# Designing a minibinder for the NADP-binding domain of a plant 6-phosphogluconate dehydrogenase

What must a small protein offer to hold on to this surface? The target is the NADP-binding domain of 6-phosphogluconate dehydrogenase from flowering plants, and the binder is a 67-residue minibinder.

Target: MASPAPAPPAAAAGTTPPLRIGLAGLTSMGQNLALNIAEKGFPISVYNRTAAKVDATVSRAAKEGALPVLGHRYPRAFVLSLVRPHTVVLLVQAGRAVDATIDALVPYLDARDAIVDSGNEWY

Starting binder: FVRYTLDTMAELVKMIDKERARILEIVHTFLLEELEKAKKETGKVSDEIYNRFKSLDEKIIEANKEV

Co-folded model of the target and the binder:
């Protein structure tokens, strides 16, 4: 019976990090986006400051066909689960929420890393 | 790190591997579809914003087809 974490363990040696893109911000739109990416066959790492939303996203992934979504409650594990250079899509409200999310991630980001700010104010 | 917006995401797409670029295309197209739904359901989305987003989506899709 395999019950591995859906993420590669942080200490796993010799395993290629499988996750190409991380998504931070798990409103219902963010959850739907993560599941859409996973359904197309791309494992995705997800992060949210509110852990209940991470749990909800992972639960939905399991129910919708064991989709490859890796949930993270903490910014370090989230960033370190990604292939270098790290690429993170933010789907959070502009202003304080996006600033707080970036501040949480900054300690673990390199100069070559990319953040894509979706600017969730367009609607 | 470097901070991109949806307006500049096409530049990032050109600089990363094809798999990540494909995922970013999926992201952009998804957001365009959500914007389109919001425009129809609420009327709060301007045509200018929608058209800009659609044009960027087309550029990203074209960049990924390259072959």
């Amino acid at each position: 019976m395999a019950s591995p974490a859906p993420a590669p363990p942080a200490a796993a040696a010799g395993t290629t990090p499988p996750l190409r893109i991380g998504l931070a911000g798990l409103t219902s739109m963010g959850q739907n986006l993560a599941l859409n990416i996973a359904e197309k066959g791309f494992p995705i790492s997800v992060y949210n400051r509110t852990a209940a939303k991470v749990d909800a996203t992972v639960s939905r992934a399991a129910k919708e066909g064991a989709l490859p979504v890796l949930g993270h409650r903490y910014p370090r594990a989230f960033v370190l689960s990604l292939v270098r250079p790290h690429t993170v899509v933010l789907l959070v409200q502009a202003g304080r929420a996006v600033d707080a999310t970036i501040d949480a991630l900054v300690p673990y980001l390199d100069a070559r890393d990319a953040i894509v700010d979706s600017g969730n104010e367009w609607y | 790190f470097v901070r991109y917006t949806l307006d500049t995401m096409a530049e990032l797409v050109k600089m990363i591997d094809k798999e990540r670029a494909r995922i970013l295309e999926i992201v952009h197209t998804f957001l365009l579809e959500e914007l389109e739904k919001a425009k129809k359901e609420t009327g709060k989305v301007s045509d200018e914003i929608y058209n800009r987003f659609k044009s960027l989506d087309e550029k990203i899709i074209e960049a990924n087809k390259e072959v």

The site poses a mixed chemical problem. The target's strand residues A114 and V116 are nonpolar, as are I102, V106 and L109 nearby. Its helix offers M29, L33 and I37, with the aromatic rings of F42 and W122 further along. Set among these are charges: basic R20, acidic D113 and D117. A binder has to cover the greasy parts and answer the charged ones.

The starting binder lays its first strand along the target's strand and packs its second helix over the target's helix. Below, each mutant is compared with the running best, which at first is this starting binder. All structures and binding outcomes here are computer estimates drawn from predicted interfaces; nobody has measured them.

## E34→K

Q: E34 sits on the binder's second helix. Identify the impact of E34→K on the binding strength of this binder.

A: Predicted binding strength is essentially unaffected, and the running best stays as it is. E34 packs on the target's M29, and K34 does the same. A plausible reading is that the long side chain matters here more than its charge.

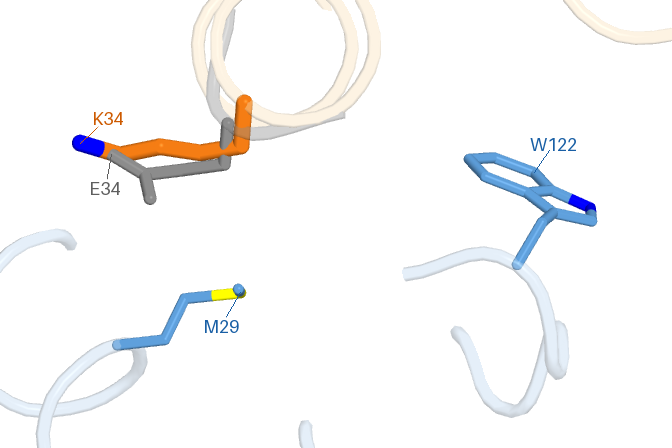
Close-up of E34→K near target M29 and W122, with the old side chain gray, the new one orange and the target's residues blue. Here and below, any dashes link polar atoms that lie close in one sampled model; the text counts only contacts that most of the models share.

## F53→Y

Q: F53 is on the binder's third helix. Can I order F53→Y without worrying about losing binding?

A: Yes, binding should improve, and Y53 joins the running best. Yet F53 packs on the target's W122, while Y53 only grazes it. The contacts don't explain the predicted gain.

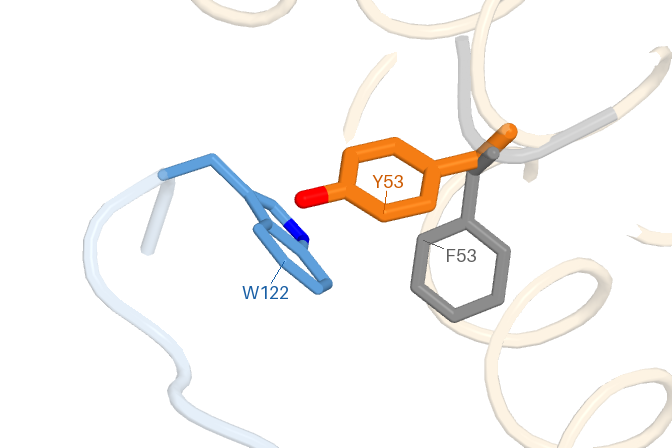
Close-up of F53→Y beside target W122.

## R3→G + E19→Q

Q: R3 lies on the first strand and E19 on the second helix. Is the R3→G + E19→Q variant worse at binding than the running best?

A: Yes, far worse, by prediction, so neither change is kept. R3 packs on the target's I102 and forms a salt bridge with D117; G3 holds nothing steadily. E19 has a salt bridge with the target's R20; Q19 instead packs on P18, L19 and F42 and hydrogen-bonds to the backbone of L19. Losing two pairs of opposite charges probably hurts, though the whole pose also shifts and the changes are not separated.

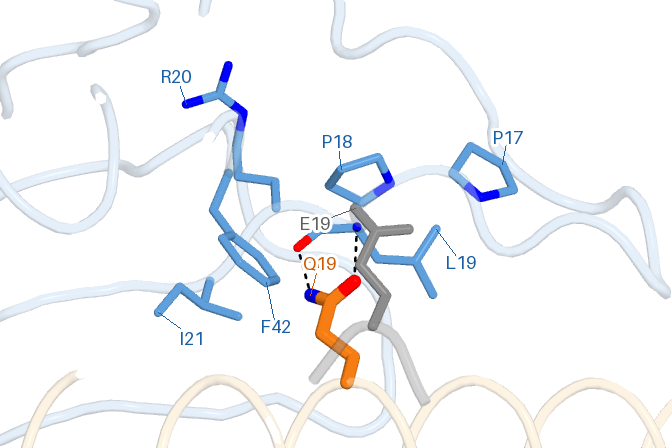
Close-up of E19→Q with target P17, P18, L19, R20, I21 and F42.

## M9→Y + R20→E

Q: M9 is on the first helix, and the binder's own R20 is on the second. Rate M9→Y + R20→E as a modification to the binder's binding.

A: Harmful, most likely; the running best stands. Y9 still packs on the target's V116, as M9 does. Binder R20 hydrogen-bonds to T87 and to the backbone of R84 and P85, and E20 loses all of that, keeping only its packing on the target's R20 and I21. Binder D17 gains a salt bridge with the target's R20, which evidently doesn't compensate. Which change does the damage is unresolved.

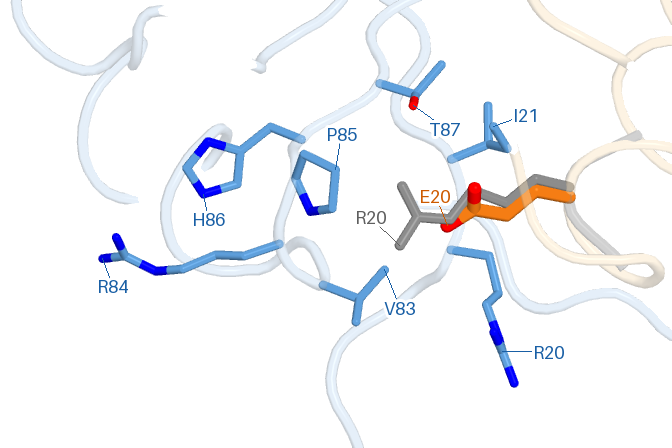
Close-up of R20→E with target R20, I21, V83, R84, P85, H86 and T87.

## R20→Q + R22→Q + L35→I + Y53→R

Q: The first three positions lie along the second helix, the last on the third. True or false: the R20→Q + R22→Q + L35→I + Y53→R variant would outperform the running best in binding the target.

A: False, it would be expected to underperform, and it is dropped. Q20 keeps one hydrogen bond, to the backbone of the target's R20, in place of those to R84, P85 and T87. Q22 still packs on F42, as R22 does. I35 loses L35's packing on W122, and R53 loses Y53's light touch there. F30 also leaves N36, while D17 gains a salt bridge with the target's R20. The net loss of contact is a likely reason, shared among four changes.

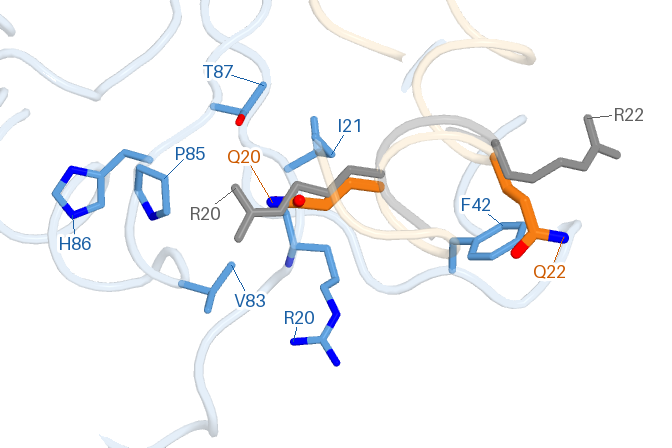
Close-up of R20→Q and R22→Q with target R20, I21, F42, V83, P85, H86 and T87.

## V2→K + A10→L

Q: V2 is on the first strand and A10 on the first helix. Predict the consequence of V2→K + A10→L for target engagement.

A: Probably stronger engagement, so both changes enter the running best. K2 keeps V2's backbone hydrogen bonds with the target's D113 and I115, and position 10 touches nothing on the target before or after. Binder R20 even drops its bond to the R84 backbone. Lysine's positive charge may suit the acidic surroundings of D113, but the pair is not separated.

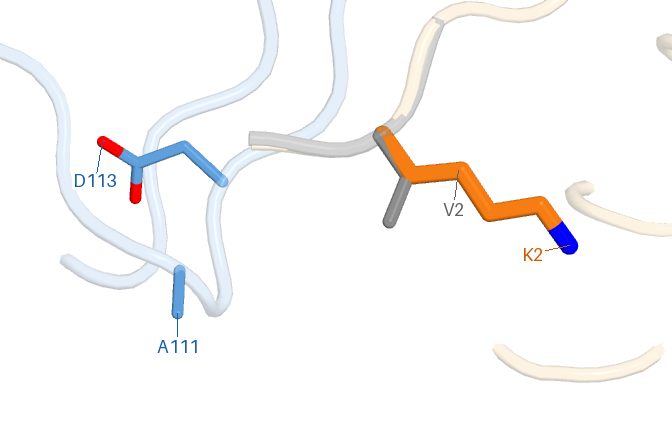
Close-up of V2→K near target A111 and D113.

## T5→S + L12→Q

Q: T5 is in the loop after the first strand, L12 on the first helix. Identify the impact of T5→S + L12→Q on the binding strength of this binder.

A: Predicted binding strength decreases, and by a lot; the running best is unchanged. S5, like T5, makes only slight contact, near the target's D117. L12 packs on A114, and Q12 holds nothing. M9 moves in on A114 and V116, and L6 on V116, but Y4 leaves V116, L6 leaves S118 and V27 leaves V89. Polar glutamine is probably a poor match for this nonpolar patch.

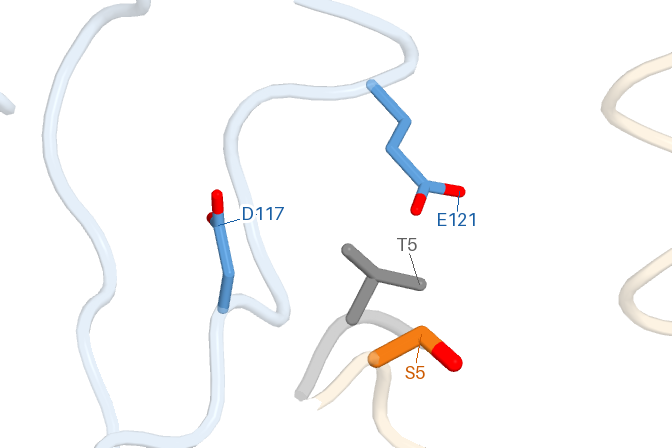
Close-up of T5→S with target D117 and E121.

## L31→F + L35→I

Q: Both positions are on the second helix. Can I order L31→F + L35→I without worrying about losing binding?

A: Yes, binding should hold steady, though with no gain the running best stays. L31 only skims the target; F31 packs firmly on M29, L33, L91, S118 and W122. I35 keeps L35's packing on W122. Why the added contact brings no predicted gain is not clear from the contacts.

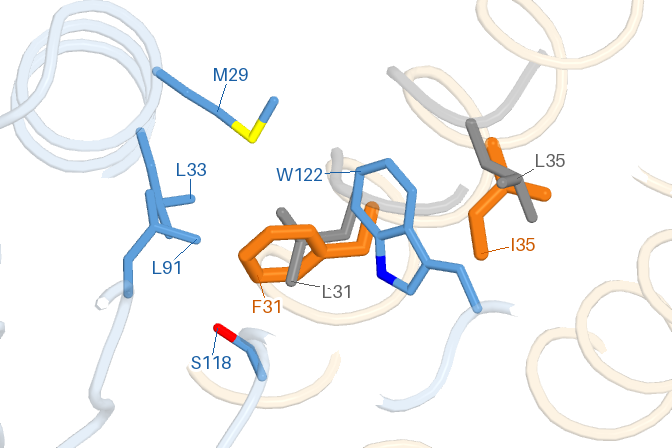
Close-up of L31→F and L35→I with target M29, L33, L91, S118 and W122.

## F1→Y + R3→D + L6→I + R22→K

Q: Three of these changes fall in the first six residues, the fourth on the second helix. Is the F1→Y + R3→D + L6→I + R22→K variant worse at binding than the running best?

A: Yes, far worse, by prediction, and it is set aside. The model settles on no trustworthy placement, so there are no new contacts to read. In the running best, F1 packs on I102, V106, L109, D113 and I115, R3 pairs with D117, L6 packs on S118 and R22 on F42. An acid at position 3 would probably repel acidic D117, but four changes share the result.

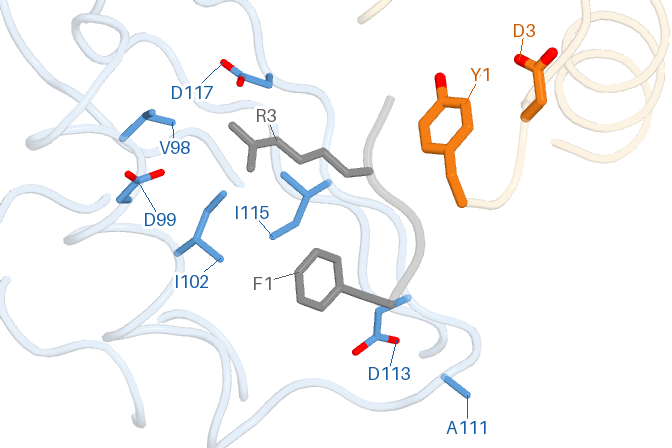
F1→Y and R3→D, with the variant laid onto the earlier design's pose, near target V98, D99, I102, A111, D113, I115 and D117.

## T5→H + L35→Y + S46→L + I49→W

Q: These are spread over the first loop, the second helix, a later loop and the third helix. Rate T5→H + L35→Y + S46→L + I49→W as a modification to the binder's binding.

A: Harmful, most likely, and severely so; the running best remains. H5 packs on the target's D117, and binder R20 regains a bond to the R84 backbone. But Y35 loses L35's packing on W122, W49 loses I49's faint touch there, and Y4 leaves V116. Position 46 has no contact either way. Lost nonpolar packing may be the cause, though no single change can be blamed.

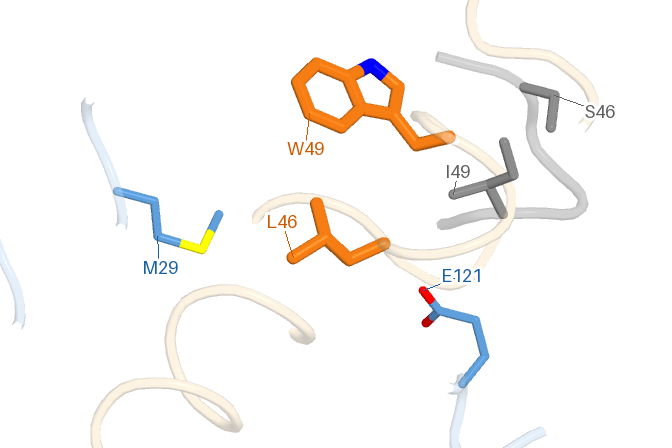
Close-up of I49→W and S46→L near target M29 and E121, with the old binder laid onto the new pose.

## R20→G + L31→M

Q: Both are on the second helix. True or false: the R20→G + L31→M variant would outperform the running best in binding the target.

A: True, it would be expected to outperform it, and both changes are carried forward. G20 gives up binder R20's hydrogen bonds to T87 and the P85 backbone. M31 packs on M29, L91 and W122, I16 now packs on the target's R20 and T87, and D17 packs on R20. These new contacts plausibly outweigh the lost bonds, but the two changes are not separated.

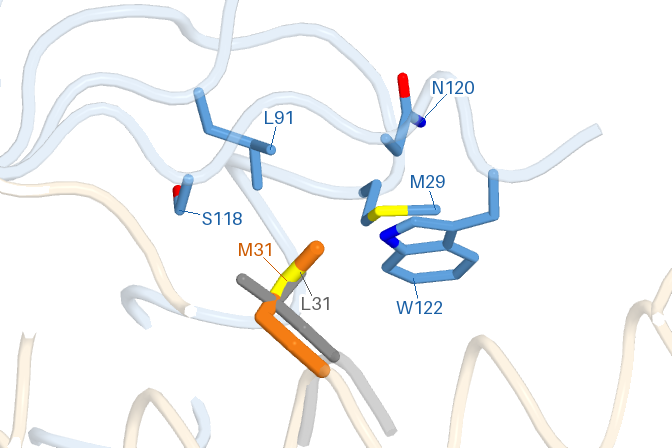
Close-up of L31→M with target M29, L91, S118, N120 and W122.

## F1→Y + Y4→R + T5→S + L24→A

Q: Three changes sit at the start of the chain and one on the second helix. Predict the consequence of F1→Y + Y4→R + T5→S + L24→A for target engagement.

A: Probably much weaker engagement; none is kept. Y1 keeps most of F1's contacts but not I102. R4 keeps Y4's backbone bonds with I115 and D117 but loses its packing on A114 and V116. A24 merely brushes I21, where L24 packs. S5 and Y53 gain hydrogen bonds to E121, while L12 leaves A114 and I16 leaves T87. Charged arginine is probably a poor fit for nonpolar A114 and V116.

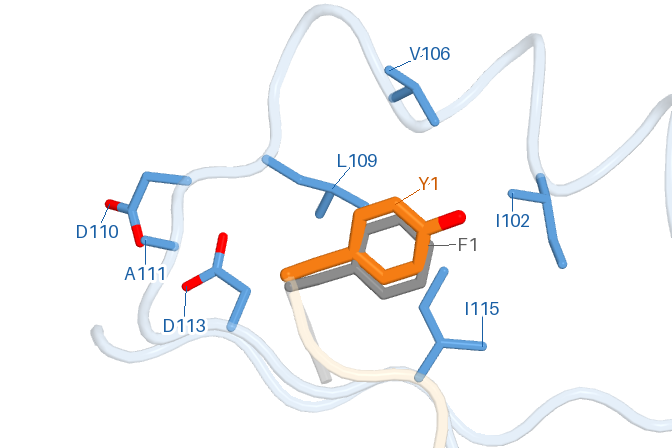
Close-up of F1→Y with target I102, V106, L109, D110, A111, D113 and I115.

## F1→L + L12→Y + D17→N + E34→N

Q: These changes touch the first residue, the first helix, the loop after it and the second helix. Identify the impact of F1→L + L12→Y + D17→N + E34→N on the binding strength of this binder.

A: Predicted binding strength decreases, and the running best holds. L1 loses I102 and V106, and its backbone bond moves from D110 to A111. Y12 gains a hydrogen bond to T87 and packs on T87, A114 and V116. K2 gains A114, and N34 stays on M29. N17 loses D17's salt bridge with the target's R20, and I16 leaves R20 and T87. Neutral asparagine cannot replace that charge pair, a likely part of the cost.

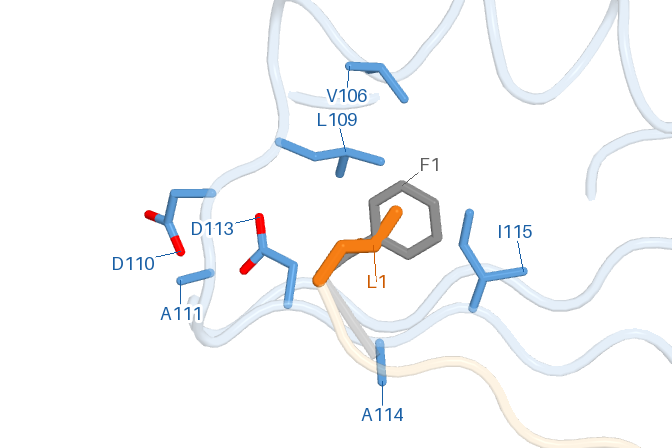
Close-up of F1→L with target V106, L109, D110, A111, D113, A114 and I115.

## L24→V + E34→Y

Q: Both are on the second helix. Can I order L24→V + E34→Y without worrying about losing binding?

A: No, binding likely drops, so the running best stays. V24 loses L24's packing on I21, while Y34 keeps M29 and adds W122. R3, T5 and L6 gain packing on D117, N120 and E121, but Y4 leaves V116, L12 leaves A114 and I26 leaves I37. The smaller valine probably fills the space by I21 less well, though the pair is not separated.

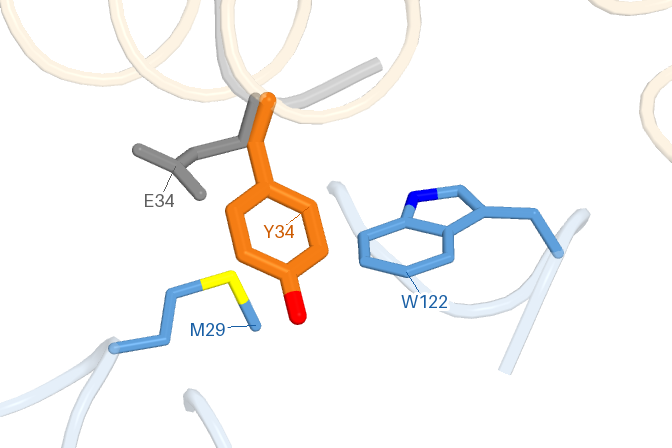
Close-up of E34→Y with target M29 and W122.

## F1→K + Y4→F + F30→L + I49→L

Q: The changes span the first strand region, the second helix and the third. Is the F1→K + Y4→F + F30→L + I49→L variant worse at binding than the running best?

A: Yes, far worse, by prediction, and it goes no further. K1 keeps V106 and L109 but loses I102, D113 and I115, its backbone bond shifting to A111. F4 keeps A114 and its backbone bonds but not V116. L30 trades M29, N32 and L33 for N36, I37 and K40, and L49 packs on E121. Elsewhere V27, M31 and E34 gain contacts on the target's helix, while L6 leaves S118 and I16 leaves R20 and T87. A charged lysine probably sits poorly among I102, V106 and L109, but it has three companions.

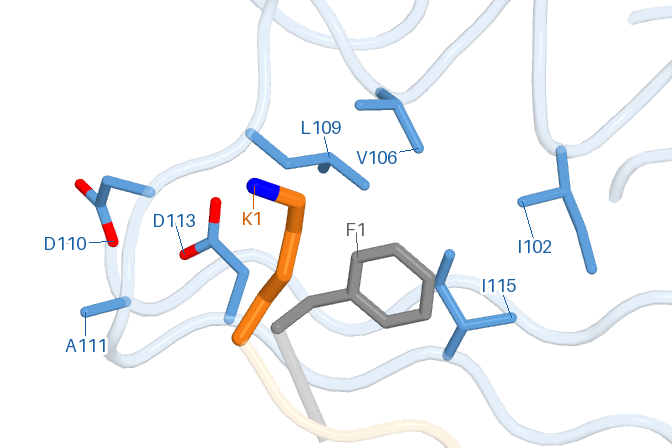
Close-up of F1→K with target I102, V106, L109, D110, A111, D113 and I115.

## R22→Q + M31→F + I49→E + V67→Q

Q: Two changes are on the second helix, one on the third and one at the chain's end. Rate R22→Q + M31→F + I49→E + V67→Q as a modification to the binder's binding.

A: Beneficial, most likely, and all four join the running best. Q22 packs on F42 just as R22 does. F31 keeps M29 and L91 and exchanges W122 for S118. E49 loses a faint touch on W122, position 67 never meets the target, and M9 gains V116. These modest shifts don't explain the predicted gain.

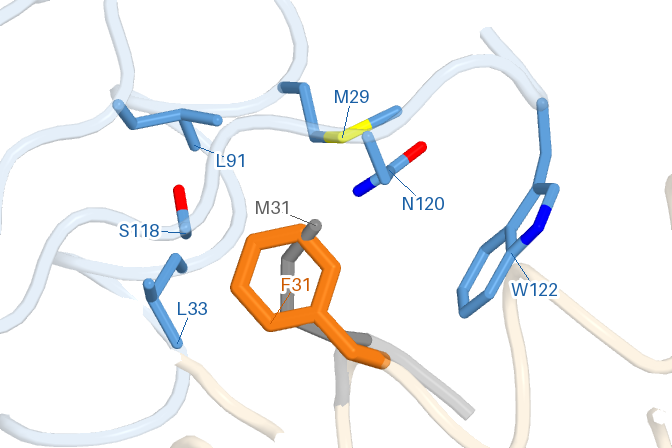
Close-up of M31→F with target M29, L33, L91, S118, N120 and W122.

## F1→A + L6→Q + A38→M + Y53→R

Q: Two changes are at the start of the chain, one late on the second helix and one on the third. True or false: the F1→A + L6→Q + A38→M + Y53→R variant would outperform the running best in binding the target.

A: False, the two would be expected to tie, so the running best stays. A1 loses I102 and V106 but keeps L109, D113, I115 and the backbone bond with D110. Q6 swaps packing on S118 for a hydrogen bond to it. M38 packs on W122, R53 forms a salt bridge with E121 and F31 gains L33, while M9 leaves V116. The new contacts may offset what the small alanine gives up.

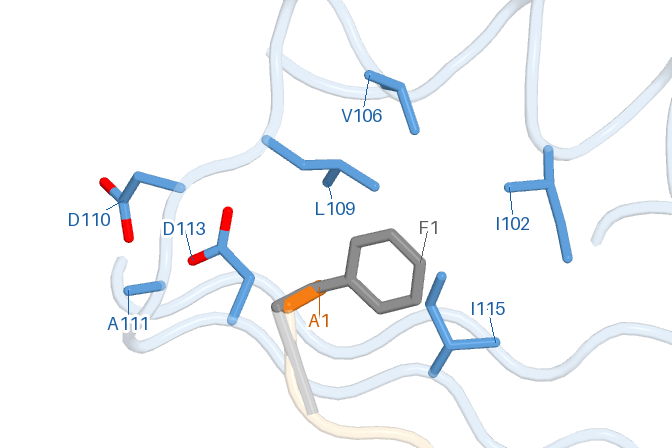
Close-up of F1→A with target I102, V106, L109, D110, A111, D113 and I115.

## The design that stands at the end

The overall best is the mutant that brought in Q22, F31, E49 and Q67, on top of Y53, K2, L10 and G20 from earlier. It is predicted to bind far better than the starting binder.

Final binder: FKRYTLDTMLELVKMIDKEGAQILEIVHTFFLEELEKAKKETGKVSDEEYNRYKSLDEKIIEANKEQ

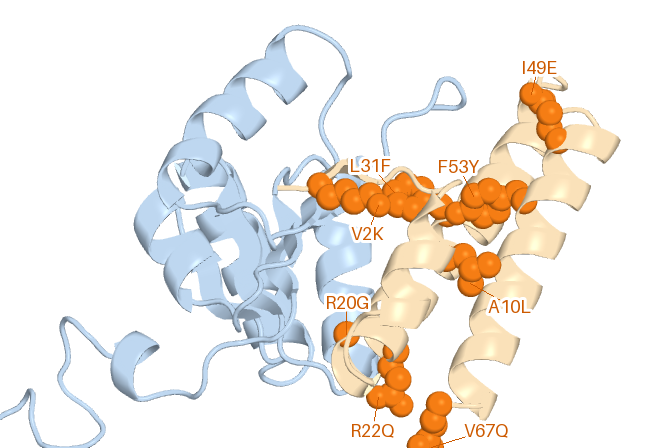
The whole final complex, target pale blue and binder pale orange, with the side chains that differ from the start as orange spheres.

## What this target wants from a binder

The predictions favor a first strand that pairs with the target's strand through its backbone and puts the right side chains around it. Position 3 wants a basic residue to meet D117: both replacements, glycine and aspartate, fare far worse, though always in company. Position 4 favors tyrosine over A114 and V116. Position 1 favors a nonpolar side chain near L109 and I115; phenylalanine reaches furthest, but alanine ties when other changes come with it.

On the helices, leucine at 12 and 24 covers A114 and I21, and every mutant that alters either is predicted to be weaker. Phenylalanine at 30 suits M29 and L33. Position 31 accepts leucine, methionine or phenylalanine, all nonpolar. Position 35 favors leucine or isoleucine against W122. Acids at 17 and 19 answer the target's R20.

Some positions are forgiving. Lysine at 34 is neutral on its own, and glutamine at 22 still covers F42. Tyrosine at 53 is the only gain seen in isolation; glycine at 20 and lysine at 2 arrive with partners, so their own worth stays uncertain.

What to avoid, on these predictions, is a charged or polar side chain over the nonpolar strand patch, an acid facing D117, and the loss of the charge pairs with R20 and D117. More contact alone is no guarantee of a better design.